User: The target is a Vibrio 5'-nucleotidase C-terminal domain-containing protein, and the starting design is a 65-residue minibinder.

Target: DLLDVKVSSTDGKLEGDRGVVRSQQTNLGHLLGEAYRTYELVKADFGVMNSGGVRDSIQAGDITYRDVLTVQPFGNFVTKATMTGKEVKEYLDVVATKSAGSGAYAQLDNITLDVDCDAGSVTITDINGKGFNLDATYTFAVISFSAAGGDDYPVIQVESTQMTDASVLREFFVNNPQISADSYNKNLDNIKYFSNSQAVKGCPATGSSYSTPYALTRMVL

Starting design: MEEIFKQMIQAVIDGDKERFDELSKQIDFPEYLEFLAQLQEQAKTFTKKQFENYIRIMNAQQDKQ

The predicted pose of the binder on its target:
């Protein structure tokens, strides 16, 4: 009953189905990025969300606390990374090239880039309307699982909010009681993937998955 | 049902991953969401050590799924 409390509504589906969210940028993936990067203790330029952490879609209509917990059930903390443009490029060369179909496939909100899947590299043209400069400083929101090396993302230094992903998402929905699903569809093509000079929705799988134990990243309170 | 959630929360507080895993097998997904809401409410008052235990246990859950 506590979980059935309405926190928001959406006029269209927020796409998080496993086969879709792991294979393309989706409005729910980008909504999560916005929720985390705009959170008052974060205020970051862009958002990174591993698709495996998005655990369901939200259907058109009322959004409940149950929906929030269903989408974000792992209790990760929302964190903030600070990097130079060079460091961001090096990070995204790894993260943005993770294979489609994998939980490691990244949802990338409020950033514009091309991914060369064959070269394994990105070309960034804009972050948060600021353009892109290798020597500038940028910030991004990322959950603690990914910051600690989950899904073989690079282990990075972050400042933790000590607020869980579901708690931050709930607050975002409370503050945004009527979601326009289409507003989160408008920038999905800001992330453009290319394989063999052909446009694709994510980099094709090239081999077997690799899984490595990771060390717990220090959390800043 | 409430008793099992209390035991699961205590396992998180103690950092007892084995006990947590045993208990979590006894509940379904809707029940897990109810547990998660209670855990997150109690986490507001966790000590630093309890937060470290929480992170370790919850990261292990995500690695399995």
């Amino acid at each position: 009953d506590l979980l059935d409390v309405k926190v928001s509504s959406t006029d269209g589906k927020l796409e998080g189905d496993r086969g879709v969210v792991r294979s393309q940028q989706t409005n729910l993936g980008h909504l999560l990025g916005e929720a985390y990067r705009t959170y008052e203790l974060v205020k970051a330029d862009f958002g990174v969300m591993n698709s495996g952490g998005v655990r369901d879609s939200i259907q058109a209509g009322d959004i409940t606390y149950r929906d929030v917990l269903t989408v974000q059930p792992f209790g990760n903390f929302v964190t903030k990374a600070t990097m130079t443009g060079k460091e961001v490029k090096e990070y995204l060369d790894v993260v943005a090239t993770k294979s489609a179909g994998s939980g490691a496939y990244a949802q990338l909100d409020n950033i514009t880039l091309d991914v060369d899947c064959d070269a394994g590299s990105v070309t960034i043209t804009d972050i948060n309307g600021k353009g892109f400069n290798l020597d500038a400083t940028y910030t991004f929101a990322v959950i603690s699982f990914s910051a600690a090396g989950g899904d073989d993302y690079p282990v990075i230094q972050v400042e933790s909010t000590q607020m869980t992903d579901a708690s931050v998402l709930r607050e975002f929905f409370v503050n945004n009681p009527q979601i326009s699903a289409d507003s989160y569809n408008k920038n999905l093509d800001n992330i453009k993937y290319f394989s063999n000079s052909q446009a694709v929705k994510g980099c094709p799988a090239t081999g077997s998955s690799y899984s490595t134990p990771y060390a717990l990243t220090r959390m800043v309170l | 049902m409430e008793e099992i959630f209390k035991q699961m929360i205590q396992a998180v507080i103690d950092g007892d991953k084995e006990r947590f895993d045993e208990l979590s097998k006894q509940i379904d997904f809707p029940e897990y969401l109810e547990f998660l809401a209670q855990l997150q409410e109690q986490a507001k008052t966790f000590t630093k050590k309890q937060f470290e235990n929480y992170i370790r246990i919850m990261n292990a859950q995500q690695d399995k799924q």

How does the binder sit?

Model: It rests mainly on two helices. On its third helix, Phe29, Leu33, Leu36, Ala37 and Gln40 cover target Tyr65, Leu69, Thr70, Pro73 and Thr164. On its fourth, Phe51, Tyr54, Ile55, Met58 and Gln62 line the target loop from Phe74 to Phe77. All structures and binding outcomes here are computed predictions, not measurements.

User: Is alanine 37 to isoleucine expected to enhance or reduce affinity?

Model: It is expected to reduce it. Binder Ala37 sits against target Tyr65, and with isoleucine no reliable pose emerges. The larger, branched side chain may crowd that spot.

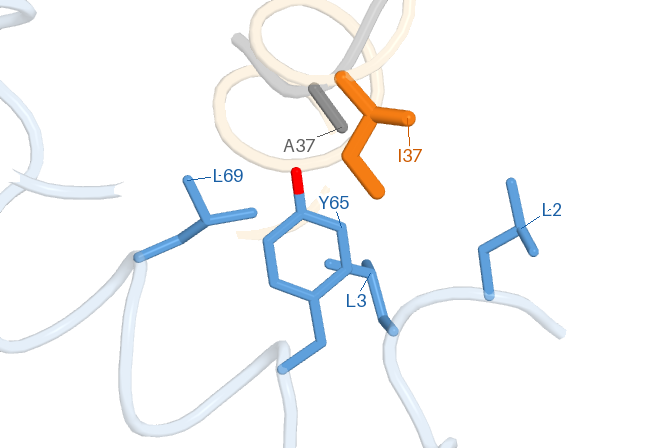
Alanine 37 to isoleucine near target Tyr65 and Leu69, with the old side chain gray, the new one orange and target residues blue. The close-ups each come from a single predicted structure, whose polar contacts are dashed; the text counts only contacts that most of the models share.

User: Would leucine 36 to glutamate, glutamine 40 to glutamate and glutamine 61 to methionine make the binder better?

Model: Probably not; it looks worse, and its placement is uncertain. In the baseline, the best design so far, Leu36 covers target Leu69 and Pro73, Gln40 meets target Thr164, and Gln61 grazes target Phe74. Burying charge at 36 could be costly, though the changes cannot be separated.

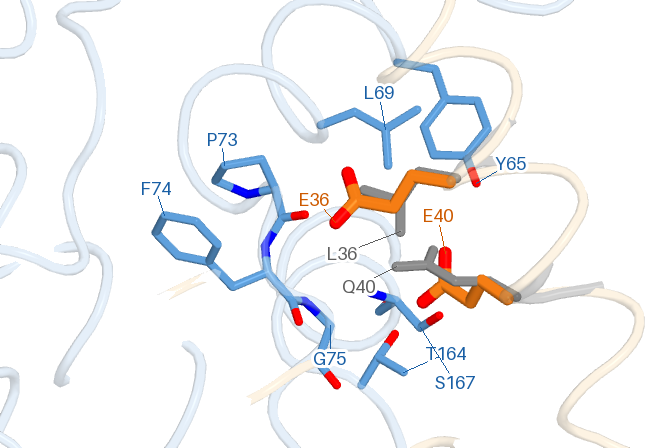
Leucine 36 and glutamine 40 to glutamate, overlaid on the baseline pose near target Leu69, Pro73 and Thr164.

User: Does proline 30 to aspartate raise, lower or preserve binding?

Model: It lowers predicted binding. Binder Pro30 has no lasting target contact, yet the variant lacks a dependable pose. Contacts don't explain this; proline may help shape the binder's helix.

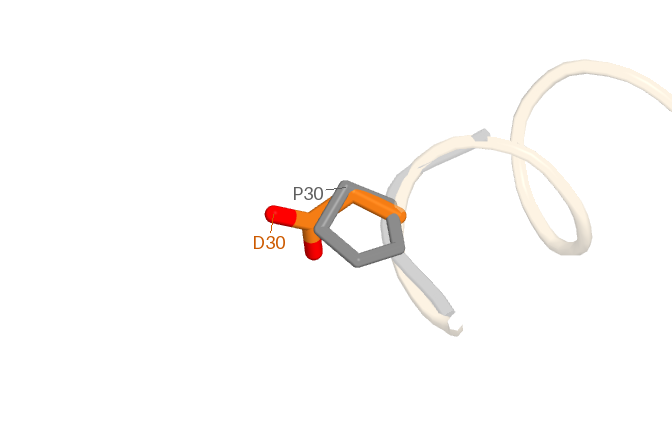
Proline 30 to aspartate, overlaid on the baseline pose, with no target residue close enough to draw.

User: With asparagine 59 to phenylalanine and glutamine 65 to asparagine, is the variant better, worse or the same?

Model: Worse, by prediction, with no trustworthy pose. Binder Asn59 only skims target Asn76, Ser144 and Phe145, while binder Gln65 hydrogen-bonds to target Arg55 and touches Phe74. The shorter asparagine might miss that bond.

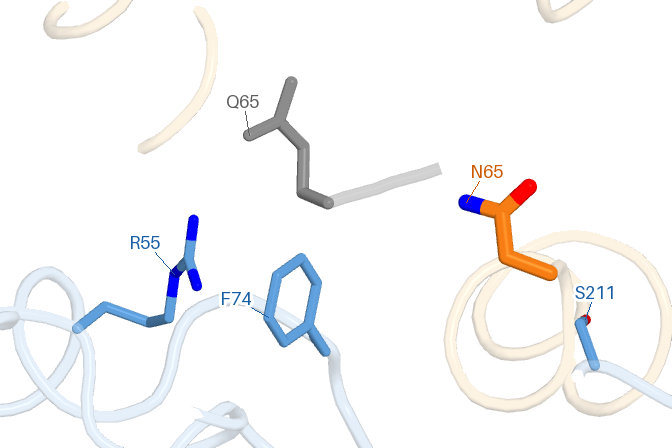
Glutamine 65 to asparagine, overlaid on the baseline pose near target Arg55 and Phe74.

User: Hypothetically, would leucine 33 to arginine, alanine 37 to leucine and phenylalanine 51 to tyrosine make binding worse or better?

Model: Far worse, the prediction says, and the pose becomes uncertain. Binder Leu33 lies on target Leu69 and Thr70, Ala37 on target Tyr65, and Phe51 on target Phe77 and Gln162. Added charge or bulk could disturb any of these sites.

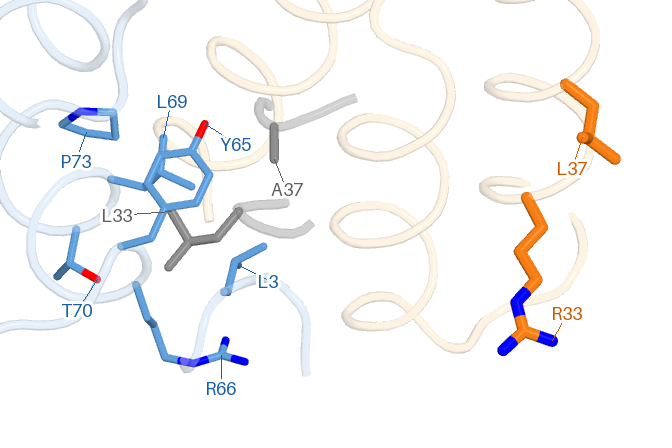
Leucine 33 to arginine and alanine 37 to leucine, overlaid on the baseline pose near target Tyr65, Leu69 and Thr70.

User: Is the phenylalanine 51 to tryptophan variant a poorer binder than the baseline?

Model: Yes, it is predicted to be poorer, with no convincing placement. The space binder Phe51 occupies beside target Phe77 and Gln162 may be too tight for a double ring.

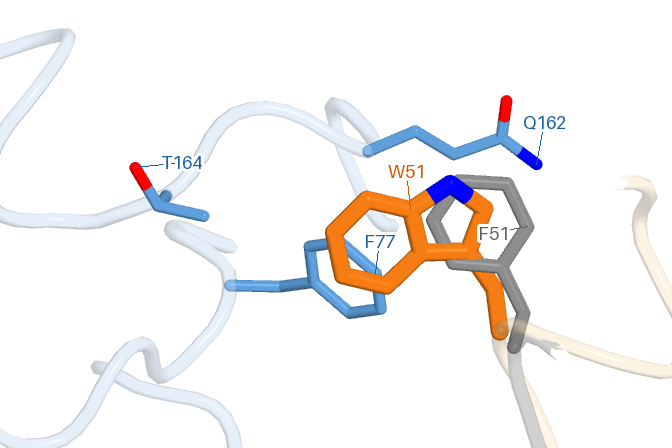
Phenylalanine 51 to tryptophan near target Phe77, Gln162 and Thr164.

User: Are tyrosine 32 to aspartate and glutamine 62 to methionine expected to enhance or reduce affinity?

Model: They are expected to reduce it sharply, leaving no reliable pose. Binder Tyr32 brushes target Pro73. Binder Gln62 lies against target Phe74 and Phe145 and hydrogen-bonds to Asn76, a bond methionine is poorly equipped to keep. Either change could be responsible.

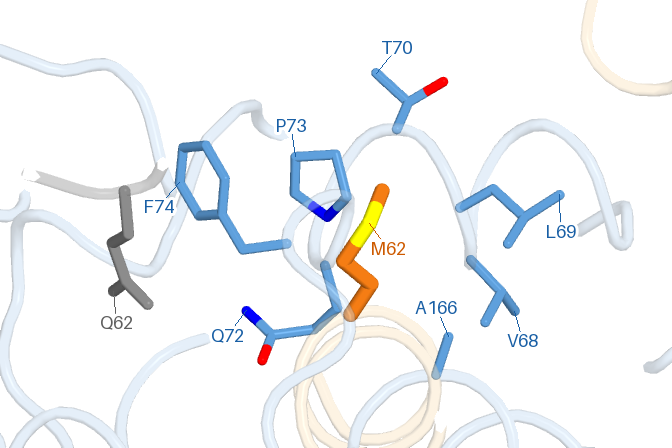
Glutamine 62 to methionine, overlaid on the baseline pose near target Pro73 and Phe74.

User: Would lysine 48 to glutamine, asparagine 59 to phenylalanine and glutamine 65 to asparagine improve the binder?

Model: Probably, yes, so this becomes the baseline. Binder Phe59 now settles against target Phe145, Ala148 and Gly150, a largely nonpolar patch suited to a ring. Binder Asn65 keeps target Phe74 but loses the Arg55 bond. Those two changes fare worse by themselves, so Gln48 makes the difference in this combination. It only grazes target Gln162, where lysine has no steady contact, so contacts hardly explain why.

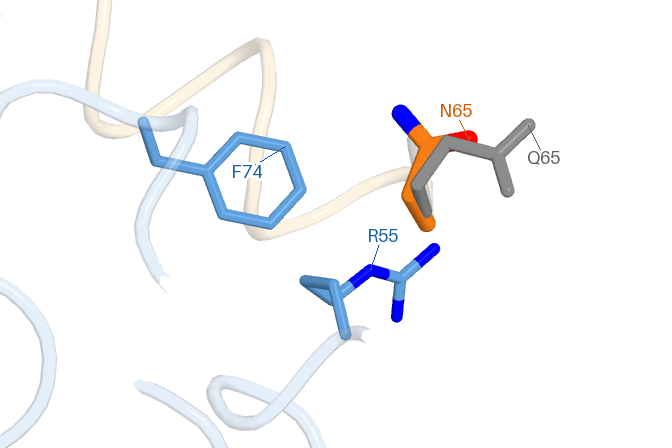
Glutamine 65 to asparagine near target Arg55 and Phe74.

User: Do leucine 36 to phenylalanine and glutamine 40 to asparagine raise, lower or preserve binding?

Model: They lower predicted binding greatly, and no firm pose remains. Binder Leu36 fits against target Leu69 and Pro73, and Gln40 hydrogen-bonds to target Thr164 in this baseline. The ring may be too large, or asparagine too short.

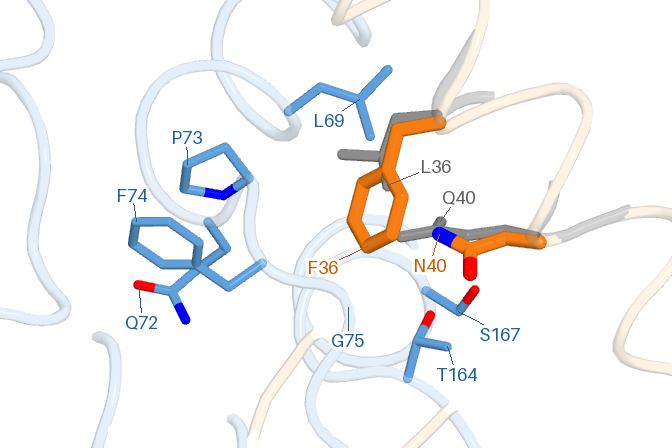
Leucine 36 to phenylalanine and glutamine 40 to asparagine, overlaid on the baseline pose near target Leu69, Pro73 and Thr164.

User: With tyrosine 54 to methionine and asparagine 65 to tyrosine, is the variant better, worse or the same?

Model: Much worse, as modelled, and its position is unclear. Binder Tyr54 hydrogen-bonds to the target's Gly75 backbone and leans on Phe77; methionine has neither hydroxyl nor ring. That loss is a plausible cause, but tyrosine replacing Asn65 beside target Phe74 could also contribute.

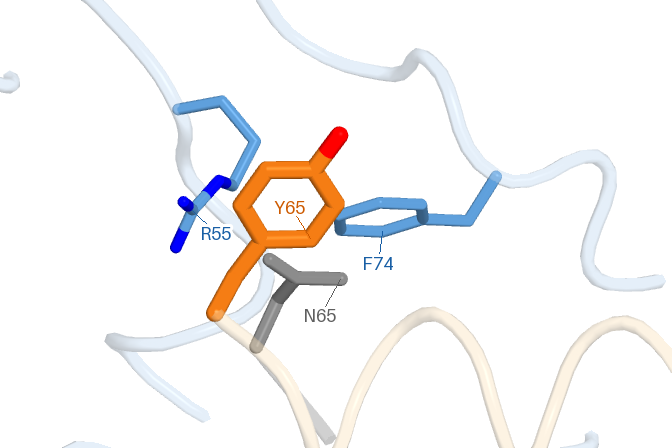
Asparagine 65 to tyrosine near target Arg55 and Phe74.

User: Hypothetically, would isoleucine 55 to glutamine make binding worse or better?

Model: Far better, by prediction, and it joins the baseline. Both side chains rest on target Phe77, so contacts don't explain the gain. Glutamine is polar and unbranched near the backbone, which may suit this helical position better.

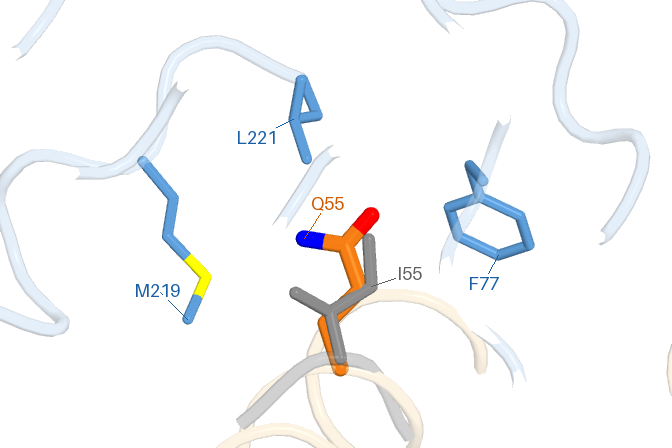
Isoleucine 55 to glutamine near target Phe77, Met219 and Leu221.

User: Is the variant with leucine 33 to isoleucine and glutamate 34 to leucine poorer than the baseline?

Model: Yes, it is predicted to be far poorer. Binder residue 33 keeps target Leu69 but trades Thr70 for Leu3. Binder Leu34 also touches target Leu3 and removes a like-charge pairing with target Asp1. Those apparent gains may not offset a poorer fit at 33, though neither change is isolated.

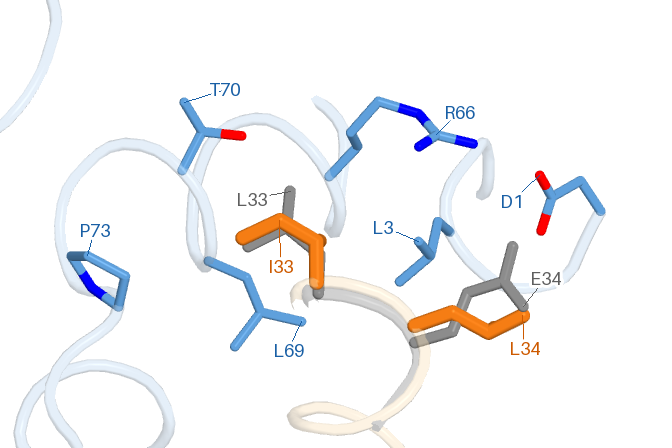
Leucine 33 to isoleucine and glutamate 34 to leucine near target Asp1, Leu3, Leu69 and Thr70.

User: Are proline 30 to leucine, methionine 58 to arginine and phenylalanine 59 to methionine expected to enhance or reduce affinity?

Model: They are expected to reduce it greatly, with no dependable pose. Binder Pro30 and Met58 lightly touch target Arg66 and Phe74, respectively, while Phe59 nestles against target Ser144, Phe145, Ala148 and Tyr214. Losing the ring, losing the proline or adding charge could each hurt.

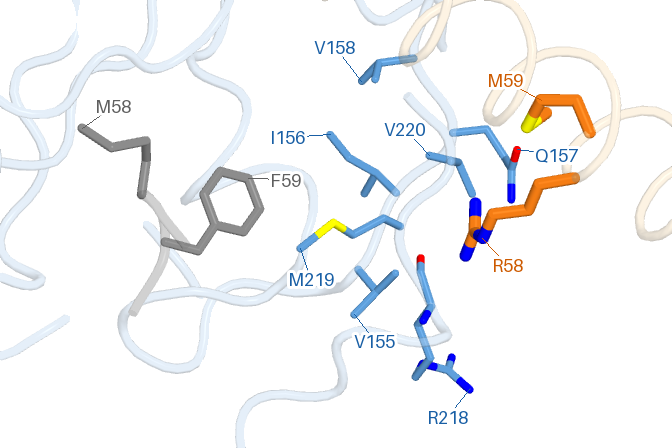
Methionine 58 to arginine and phenylalanine 59 to methionine, overlaid on the baseline pose near target Val155, Gln157 and Met219.

User: Would phenylalanine 51 to leucine make the binder better?

Model: Probably, yes, and it is carried forward. Binder Leu51 keeps the contacts with target Phe77 and Gln162. Since tryptophan fares worse here, a smaller hydrophobic side chain seems to fit more comfortably.

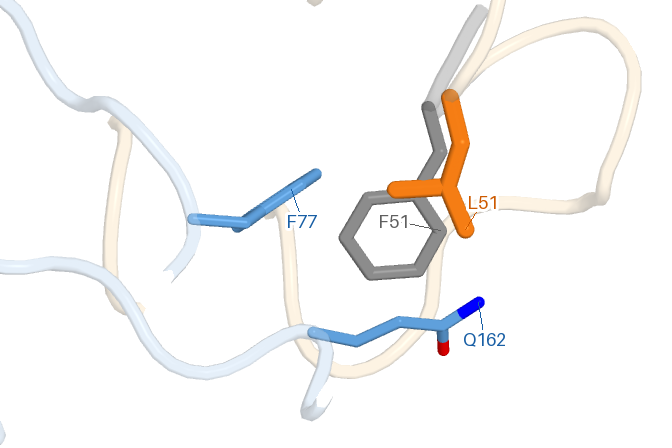
Phenylalanine 51 to leucine near target Phe77 and Gln162.

User: Does leucine 33 to methionine raise, lower or preserve binding?

Model: It lowers predicted binding substantially. Binder Met33 keeps target Leu69 and Thr70 and adds Arg66, while binder Gln48 gains a hydrogen bond to target Gln162. However, binder Tyr32 loses its packing and hydrogen bond with target Pro73, and binder Leu36 leaves target Leu69. Leucine's shape apparently keeps the neighboring residues seated.

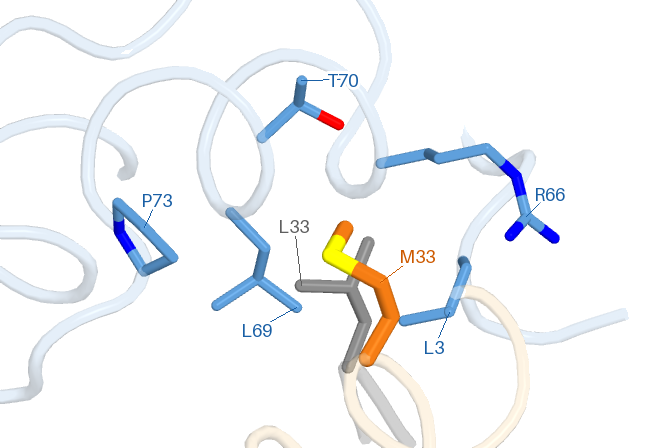
Leucine 33 to methionine near target Arg66, Leu69, Thr70 and Pro73.

User: With alanine 37 to valine, leucine 51 to valine and glutamine 61 to glutamate, is the variant better, worse or the same?

Model: About the same, by prediction, so the baseline stays. Binder Val37 adds target Leu69 to Tyr65, while 51 and 61 keep their partners. Binder Gln40 and the Ala43 backbone gain hydrogen bonds to target Tyr65 and Gln162, respectively, but binder Leu36 loses target Leu69 and Phe59 loses target Gly150. The gains and losses may cancel.

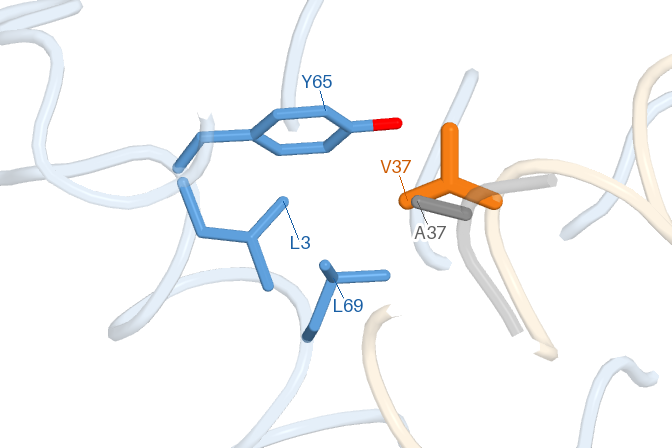
Alanine 37 to valine near target Leu3, Tyr65 and Leu69.

User: Hypothetically, would phenylalanine 29 to tyrosine, leucine 36 to aspartate and glutamine 62 to arginine make binding worse or better?

Model: Far worse, as computed, with no credible pose. Binder Phe29 only skims target Thr70, but Leu36 covers target Leu69 and Pro73, and Gln62 bonds to target Asn76 beside Phe74 and Phe145. Charge may be unwelcome at either of those two positions.

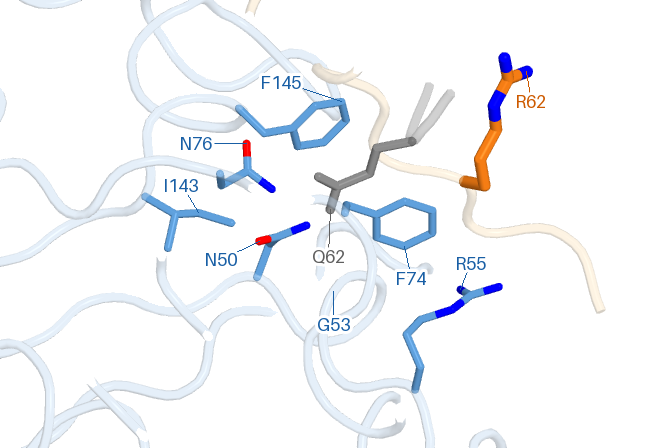
Glutamine 62 to arginine, overlaid on the baseline pose near target Arg55, Phe74, Asn76 and Phe145.

User: Is the variant with glutamine 61 to valine and aspartate 63 to alanine poorer than the baseline?

Model: No, it is predicted to bind better and becomes the baseline. Binder Val61 packs against target Phe74, which glutamine only grazes. Binder Ala63, like aspartate, just brushes target Phe145, and the binder's Asn65 backbone gains a hydrogen bond to target Arg55. Less polarity near these rings may help, though neither change is tested alone.

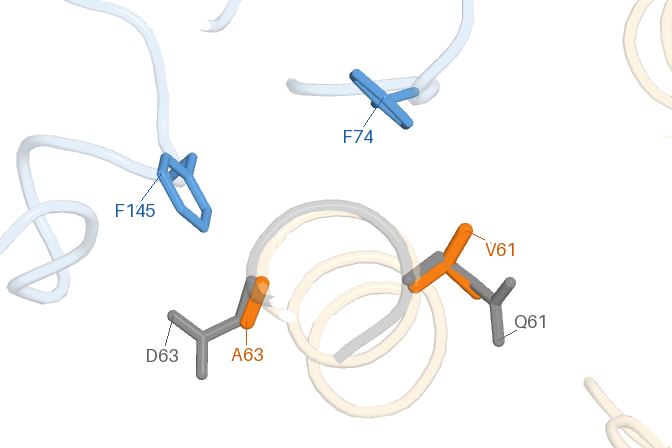
Glutamine 61 to valine and aspartate 63 to alanine near target Phe74 and Phe145.

User: Which design is best overall?

Model: That last variant, which has a confidently modelled interface and is predicted to bind far better than the start. It carries Gln48, Leu51, Gln55, Phe59, Val61, Ala63 and Asn65.

Final design: MEEIFKQMIQAVIDGDKERFDELSKQIDFPEYLEFLAQLQEQAKTFTQKQLENYQRIMFAVQAKN

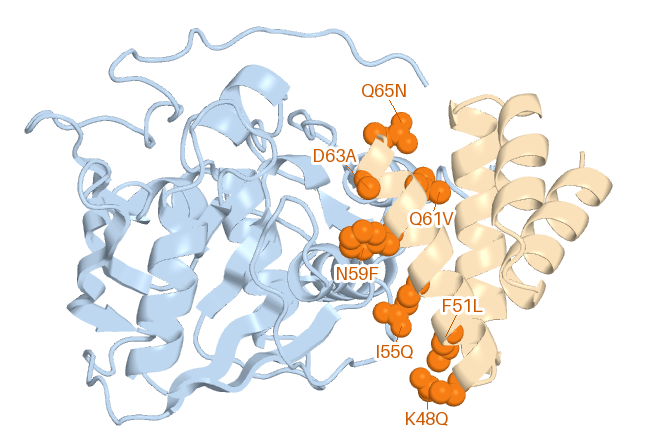
The final complex, with the target pale blue, the binder pale orange and side chains differing from the start as orange spheres.

User: What does this target want from a binder?

Model: The predictions favor closely fitted packing supported by hydrogen bonds. On the binder's third helix, that means leucines at 33 and 36 over target Leu69, Thr70 and Pro73, a small residue at 37 against target Tyr65, and Tyr32 and Gln40 bonding to the target's Pro73 backbone and Thr164, respectively.

On the fourth helix, they favor Leu51 and Gln55 against target Phe77, with Tyr54 bonding to the target's Gly75 backbone and Gln62 to target Asn76. Binder Met58 and Val61 cover target Phe74, and binder Phe59, accompanied by Gln48, covers the patch around target Phe145.

They disfavor bulk at binder positions 37 and 51 and replacing Pro30 or even conservatively changing Leu33. Charge at 33, 36, 58 or 62 also looks risky, although that evidence comes only from combined changes.